# Nanobody variants against the mRNA interferase RelE/StbE

The target is the bacterial mRNA interferase RelE/StbE.

Target sequence: MDMYEVTLSKAAKKSIENLPMVDRKKLNRLIDSLKTTGPMQPSFRNFSKLGKDTYHCHLSYSWVACWRNENGTLTIEVYYVGSREKAPY

Starting nanobody, numbered sequentially along the chain: QVQLVETGGGLVQPGGSLRLSCTASGFTISEFYMNWVRQAPGKGLEWLSGIDGKKGSTYYADSVKGRFTISRDNAKNTLYLQMNSLQPDDTAVYFCAKNPYSYSDDTYVESKGIWGQGTQVTVSS

Modelled complex:
Amino acid sequence: MDMYEVTLSKAAKKSIENLPMVDRKKLNRLIDSLKTTGPMQPSFRNFSKLGKDTYHCHLSYSWVACWRNENGTLTIEVYYVGSREKAPY
Amino acid sequence: QVQLVETGGGLVQPGGSLRLSCTASGFTISEFYMNWVRQAPGKGLEWLSGIDGKKGSTYYADSVKGRFTISRDNAKNTLYLQMNSLQPDDTAVYFCAKNPYSYSDDTYVESKGIWGQGTQVTVSS
């Protein structure tokens, strides 16, 4: 049962094309978890809040995902998927 | 059949305490990240607390930290939420929920995320 709608930014969608298969599978698992229980996902590696409405976790050593959820909404946007070194935080 | 059933809700006066239970069948709660979430009348969902599957690490929303305690009894396959110092703003339907995956464990178990039917908690003077 999905309680949240999860979308990806155009940039994140493009970045997924370059993601190794293992990291892509982890990203899909993250998205399924976000859809189910929302933006708090501390079971994912290195999960942390980046700001008031922004969050991240590591898909692997080299790859991270960042998402946002405006408080009081049932929508989540994954706005970054990419290397840890280029992450926007 | 995979199921979560919440019990222990009810009417309580401000300042009171209540312990919610969530019994799982069809899967083992210690293999997954488990959550408590609530929905107040006319409001969106609010995540409250979670417990990591294998490690048992606990997490809390700022709004309930210090007042609520998540725990589990793996032998009974049951998740708990101890709620203290309850106030009228805690009035809501309380749900337990299973994430589809656990990342606290290198052994990965795939499953569908599920929610219970919820239990009503009413805090009223």

None of these binders has been made or assayed, so all structures and binding effects are predictions.

## CDR3 beside target Thr37

The first mutant carries p.Asn99Trp in the binder's CDR3 loop, where Asn99 hydrogen-bonds to target Thr37 and Gln41. With this edit, predicted association with the target deteriorates sharply. No reliable binding pose emerges, probably because the bulky indole cannot reproduce the small amide's polar contacts. The starting design remains the parent sequence, the best so far, on which each mutant is built and against which it is judged.

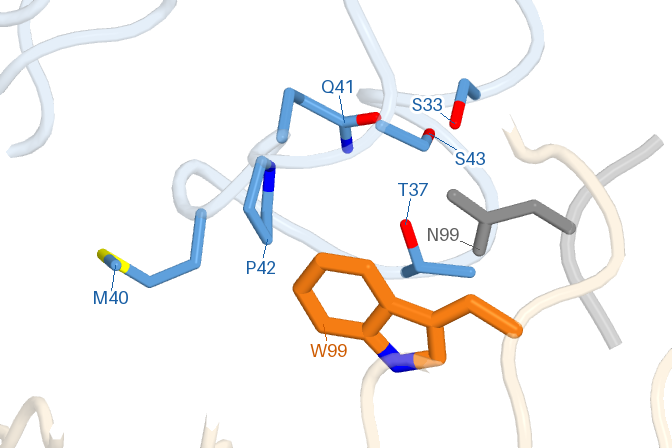
The p.Asn99Trp edit near target Thr37 and Gln41, with the old side chain gray, the new one orange and target residues blue. Each close-up shows one of several predicted models, with close polar atoms joined by dashes; only those that persist from model to model count as bonds in the text.

## The contacts around target Pro42

The next mutant combines p.Tyr33Lys, p.Tyr59Leu and p.Asp106Lys. Tyr33 in CDR1 rests against target Pro42 and Ser43, Tyr59 in CDR2 meets the same proline, and Asp106 in CDR3 has no lasting contact. Modified this way, the binder falls steeply in predicted affinity. Its placement becomes uncertain; losing the aromatic rings around the proline may matter, but the edits cannot be separated.

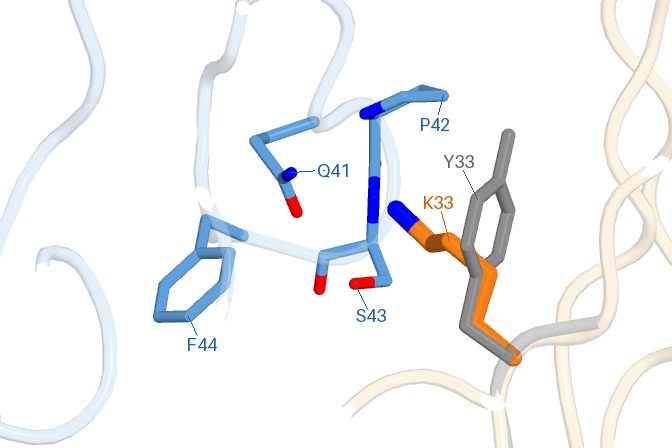
The p.Tyr33Lys edit, overlaid on the parent's pose, near target Pro42 and Ser43.

Taken alone, p.Tyr59Leu replaces just the CDR2 ring that lies on target Pro42. The modelled interaction loses strength against the parent sequence. No dependable pose results, but a flat ring plausibly covers proline better than branched leucine does.

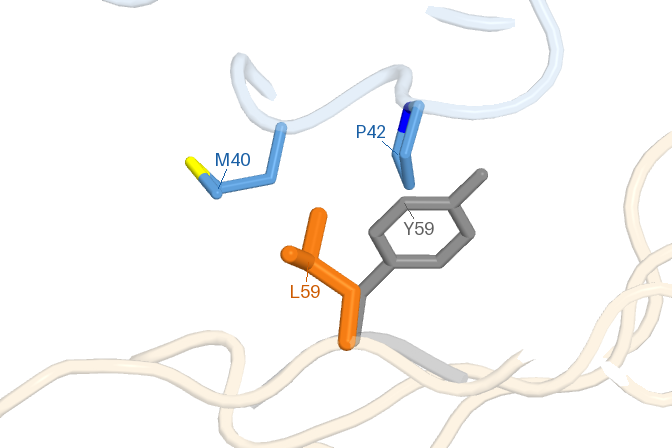
The p.Tyr59Leu edit beside target Met40 and Pro42.

## CDR3 and the neighboring loops

The edit p.Tyr103Glu replaces a CDR3 tyrosine that leans on target Arg29 and Phe44. With it, predicted association improves greatly, and this mutant becomes the parent sequence. Binder Glu103 forms a salt bridge with target Lys26. A carboxylate likely suits this patch of lysine and arginine better than a neutral ring.

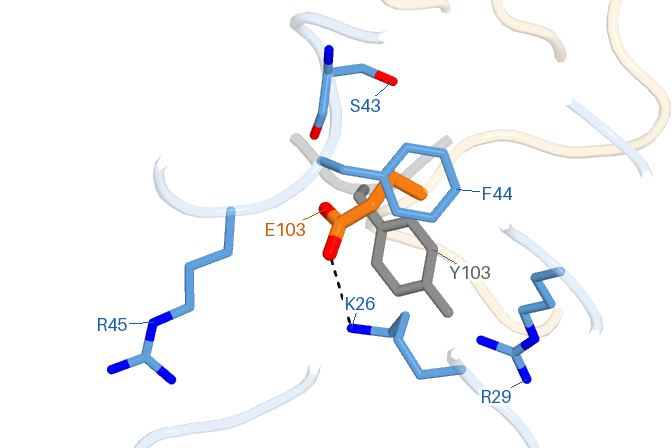
The p.Tyr103Glu edit among target Lys26, Arg29 and Phe44.

Near the end of CDR3, p.Gly113Ala adds a methyl group to a residue that only grazes target Met1 and Thr36. Through this edit, computed affinity falls a long way. The complex is poorly defined, suggesting that the position either lacks room for a side chain or needs backbone angles that favor glycine.

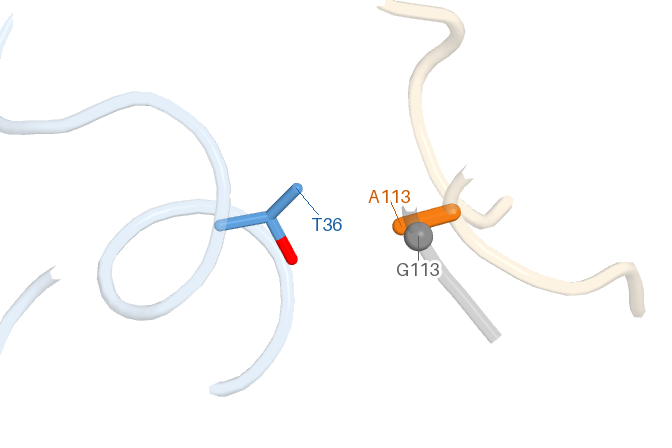
The p.Gly113Ala edit next to target Thr36.

The edits p.Tyr33His, p.Ser57Asn and p.Ser102Asp come together. Binder Tyr33 contacts target Pro42 and Ser43, while Ser57 in CDR2 and Ser102 in CDR3 have no regular partner. The predicted interaction gains strength over the parent sequence, and all three edits are carried forward.

Binder His33 retains the contact with target Ser43, and the other new residues still have no steady partner. Binder Glu103 gains a salt bridge to target Arg29, while binder Asn35 and Leu45 lose touch with target Thr37 and Met3, respectively. The gain may therefore be indirect, and no single edit can be credited.

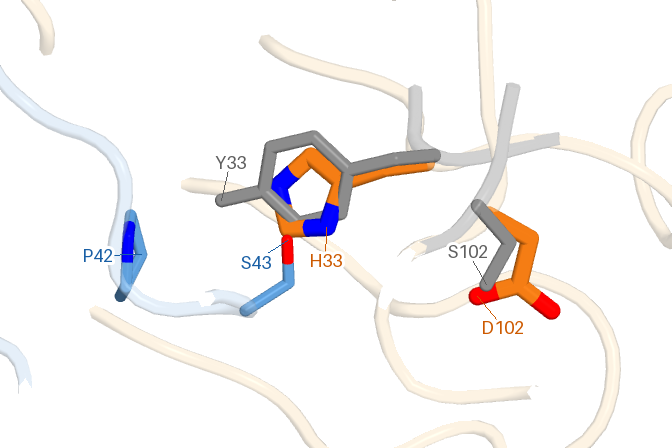
The p.Tyr33His and p.Ser102Asp edits with target Pro42 and Ser43.

Within CDR3, p.Pro100Asn, p.Glu103Ser and p.Ser104Thr are combined. The proline sits against target Asp32 and Ser33, the glutamate pairs with target Lys26 and Arg29, and the serine brushes target Ser43. With these edits, predicted association deteriorates severely.

Binder Asn100 hydrogen-bonds to target Asp32, and binder Ser103 makes a backbone hydrogen bond to target Arg29. However, the salt bridges disappear, as do the hydrogen bonds of binder Asn99. The new polar contacts apparently do not repay those losses.

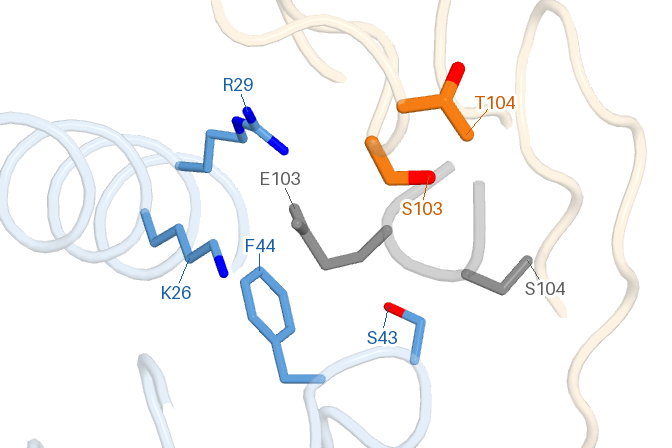
The p.Glu103Ser and p.Ser104Thr edits near target Lys26, Arg29 and Ser43.

The edit p.Ser104Arg puts a long, positive side chain where serine lightly meets target Ser43. The binder's expected affinity holds about steady, and the parent sequence is kept. Binder Arg104 lies against target Ser43 and hydrogen-bonds to its backbone, but binder Glu103 loses its salt bridge to target Arg29. Gain and loss may roughly cancel.

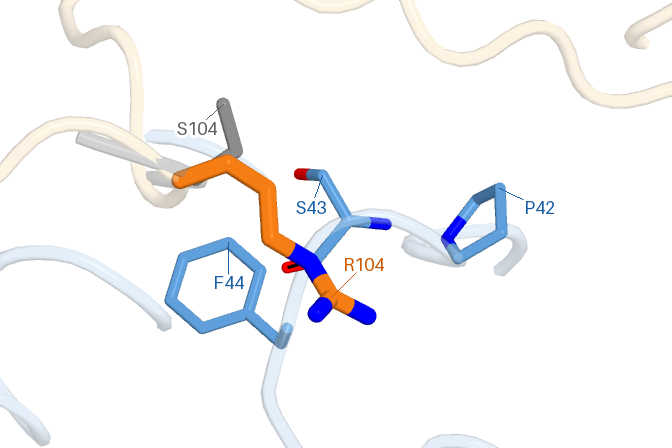
The p.Ser104Arg edit beside target Pro42, Ser43 and Phe44.

## CDR2 and the end of CDR3

The next mutant joins p.Asp52Leu, p.Tyr59Arg and p.Gly113Ala. In CDR2, Asp52 skims target Ser43 and Tyr59 covers target Pro42; in the current parent, Gly113 shares a backbone-to-backbone hydrogen bond with target Met1. The modelled interaction loses much of its strength. No trustworthy pose is found, and the alanine, already costly alone, could be enough to explain the result.

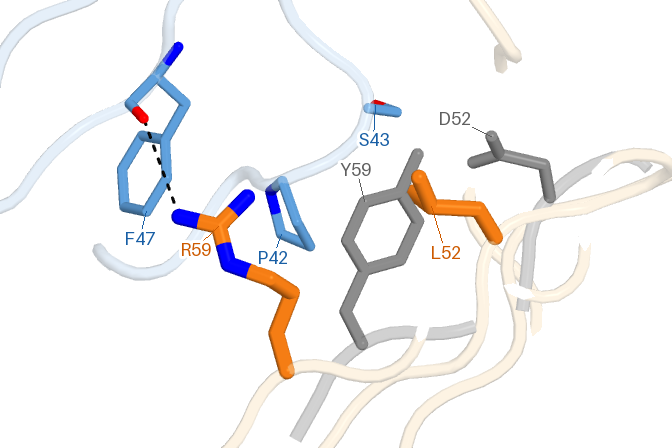
The p.Tyr59Arg and p.Asp52Leu edits near target Pro42, Ser43 and Phe47.

On its own, p.Gly113Leu places a large hydrophobic group at that backbone contact with target Met1. With it, predicted association deteriorates drastically. As with alanine, the binder cannot be placed with confidence, which supports the inference that this position has little tolerance for a side chain.

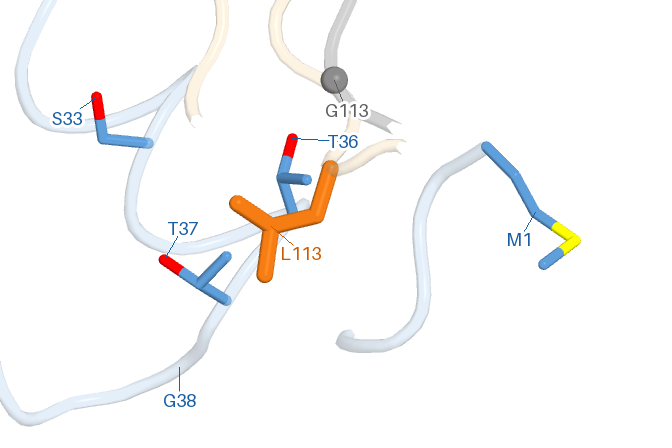
The p.Gly113Leu edit, overlaid on the parent's pose, near target Met1, Thr36 and Thr37.

One residue earlier, p.Lys112Pro replaces a CDR3 lysine with no persistent target contact. Through this edit, predicted affinity rises, and the mutant becomes the parent sequence. The proline has no steady partner either, so contacts do not explain the gain. Its ring restricts the backbone and might hold neighboring Gly113 in a shape suited to binding.

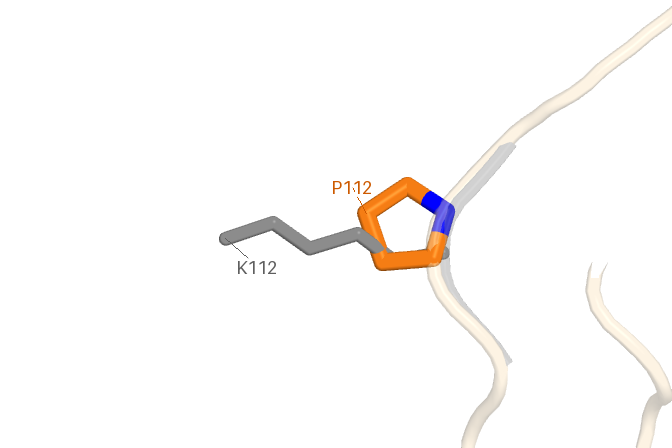
The p.Lys112Pro edit, with no target residue close enough to be drawn.

## The loops facing target Arg29 to Phe44

The edit p.Asn99Asp gives a negative charge, with little change in size, to the residue that hydrogen-bonds to target Thr37 and Gln41. The computed interaction is far weaker than that of the parent sequence. Binder Asp99 keeps the bond to target Thr37 but not to Gln41, and binder Pro100 slips off target Ser33. The site probably needs a compact neutral amide, which can donate hydrogen bonds as well as accept them.

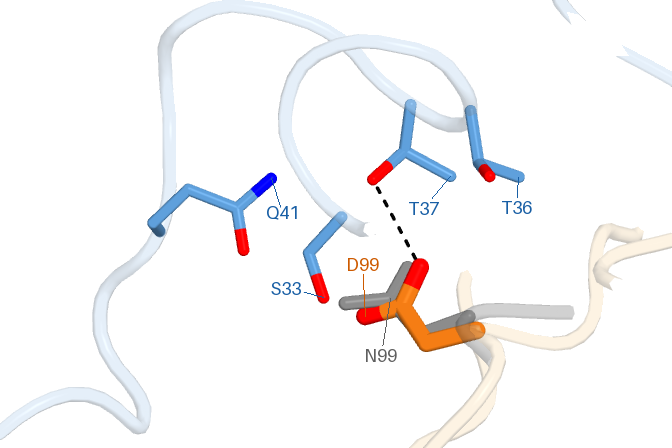
The p.Asn99Asp edit near target Thr37 and Gln41.

Another mutant carries p.Asp52Ser, p.Glu103Tyr and p.Gly113Ala. The aspartate lies at the edge of target Ser43, the glutamate now pairs with target Arg29 and touches Phe44, and the glycine bonds to target Met1. With these edits, predicted association deteriorates heavily. No clear pose emerges, consistent with the earlier comparisons that disfavor both Tyr103 and Ala113 in the binder.

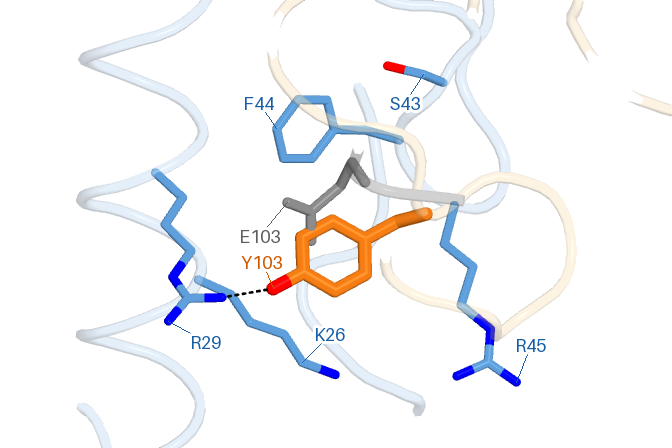
The p.Glu103Tyr edit among target Lys26, Arg29 and Phe44.

The edit p.Pro100Ile exchanges the CDR3 proline nestled against target Asp32 and Ser33 for a branched side chain. So modified, the binder drops sharply in expected affinity. Its position on the target is unresolved, suggesting that hydrophobicity cannot substitute for proline's compact shape and constrained backbone.

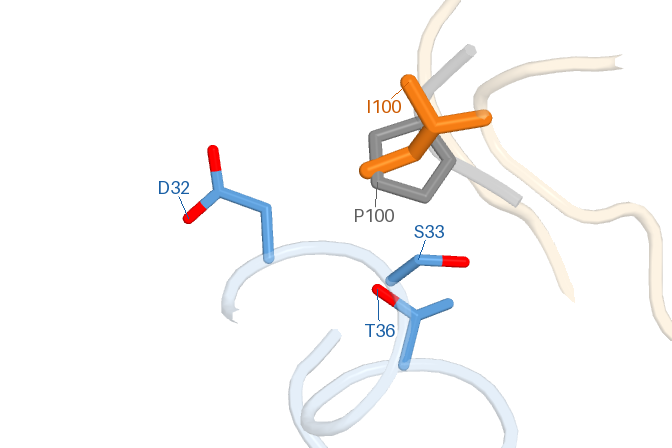
The p.Pro100Ile edit beside target Asp32, Ser33 and Thr36.

In CDR2, p.Asp52Ile replaces the aspartate that only just reaches target Ser43. The predicted interaction loses a great deal of strength against the parent sequence. Binder Ile52 presses on target Pro42 and Ser43, and other contacts form, although framework Trp47 parts from that proline. The contacts do not readily explain so large a loss; the aspartate may help support the binder's own loop structure.

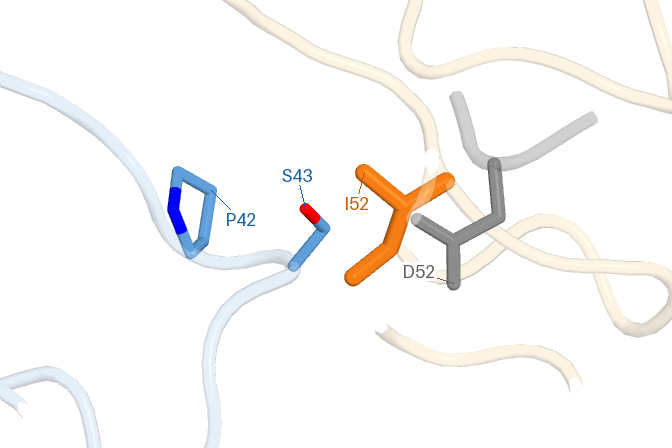
The p.Asp52Ile edit next to target Pro42 and Ser43.

The edit p.Pro100Lys brings a flexible, positive side chain to where proline meets target Asp32 and Ser33. With it, modelled association deteriorates greatly. Binder Lys100 forms salt bridges with target Asp2 and Asp32, but binder Asn99 loses its hydrogen bond to target Gln41. Proline likely positions its neighbor, a role that charge pairing does not replace.

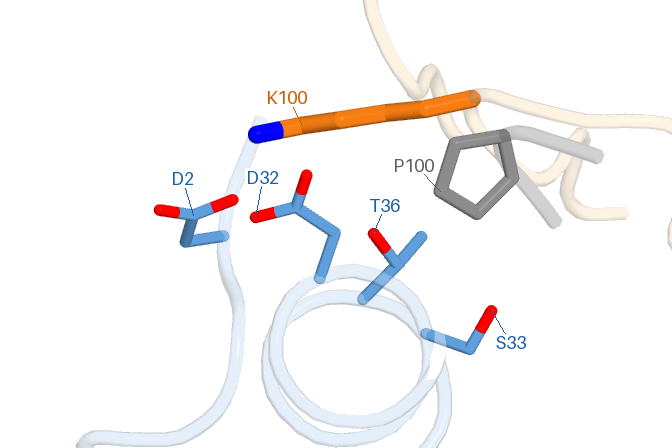
The p.Pro100Lys edit near target Asp2, Asp32 and Ser33.

The edits p.Asn35Phe, p.Tyr59Val and p.Glu103Asp are made together. The CDR1 asparagine grazes target Thr37, the tyrosine rests on target Pro42, and the glutamate bridges to target Arg29. Through these edits, predicted affinity falls steeply. No convincing complex results. Crowding by phenylalanine, loss of the tyrosine ring and aspartate's shorter reach are all possible causes.

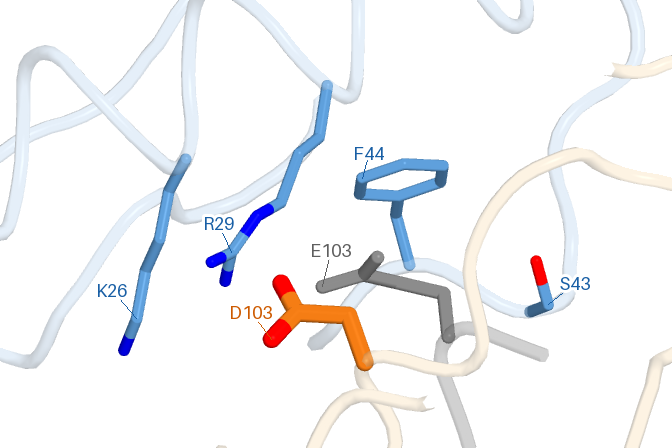
The p.Glu103Asp edit near target Lys26, Arg29 and Phe44.

## The whole interface

The best design carries p.Tyr33His, p.Ser57Asn, p.Ser102Asp, p.Tyr103Glu and p.Lys112Pro. It is predicted to bind far better than the start, with a confidently modelled interface.

Final sequence: QVQLVETGGGLVQPGGSLRLSCTASGFTISEFHMNWVRQAPGKGLEWLSGIDGKKGNTYYADSVKGRFTISRDNAKNTLYLQMNSLQPDDTAVYFCAKNPYDESDDTYVESPGIWGQGTQVTVSS

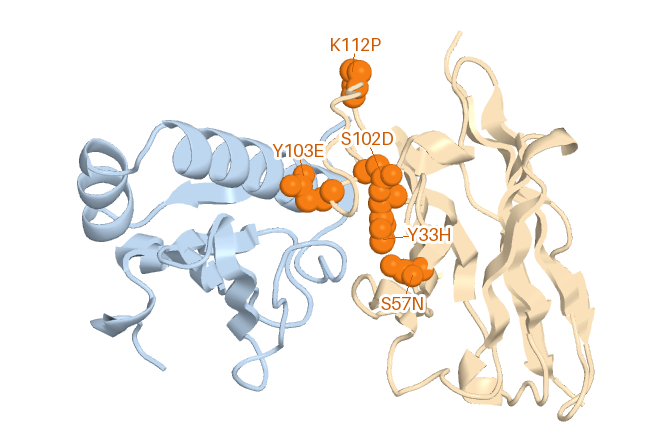
The final complex, with the target pale blue, the binder pale orange and side chains that differ from the start as orange spheres.

The predictions favor an interface centered on CDR3. Position 99 needs a small neutral amide for target Thr37 and Gln41, position 100 a proline against target Asp32 and Ser33, and position 103 a glutamate reaching the basic patch around target Arg29. Glycine is preferred at 113, where the backbone meets target Met1, with proline before it. In CDR2, the predictions favor tyrosine at 59, over target Pro42, and aspartate at 52.

Other contacts are present but untested by edits. Binder Tyr101 and Tyr108 lie against target Arg29, with the former also hydrogen-bonding to target Asp32. In the framework, Leu45 meets target Tyr4 and Leu74, Trp47 meets target Met40 and Pro42, and Trp115 meets target Met3 and Thr36.

The predictions disfavor bulk or negative charge at binder position 99, a side chain at 113, branched hydrophobic residues at 52 or 59, and replacement of Pro100, even when the substitute makes new contacts of its own.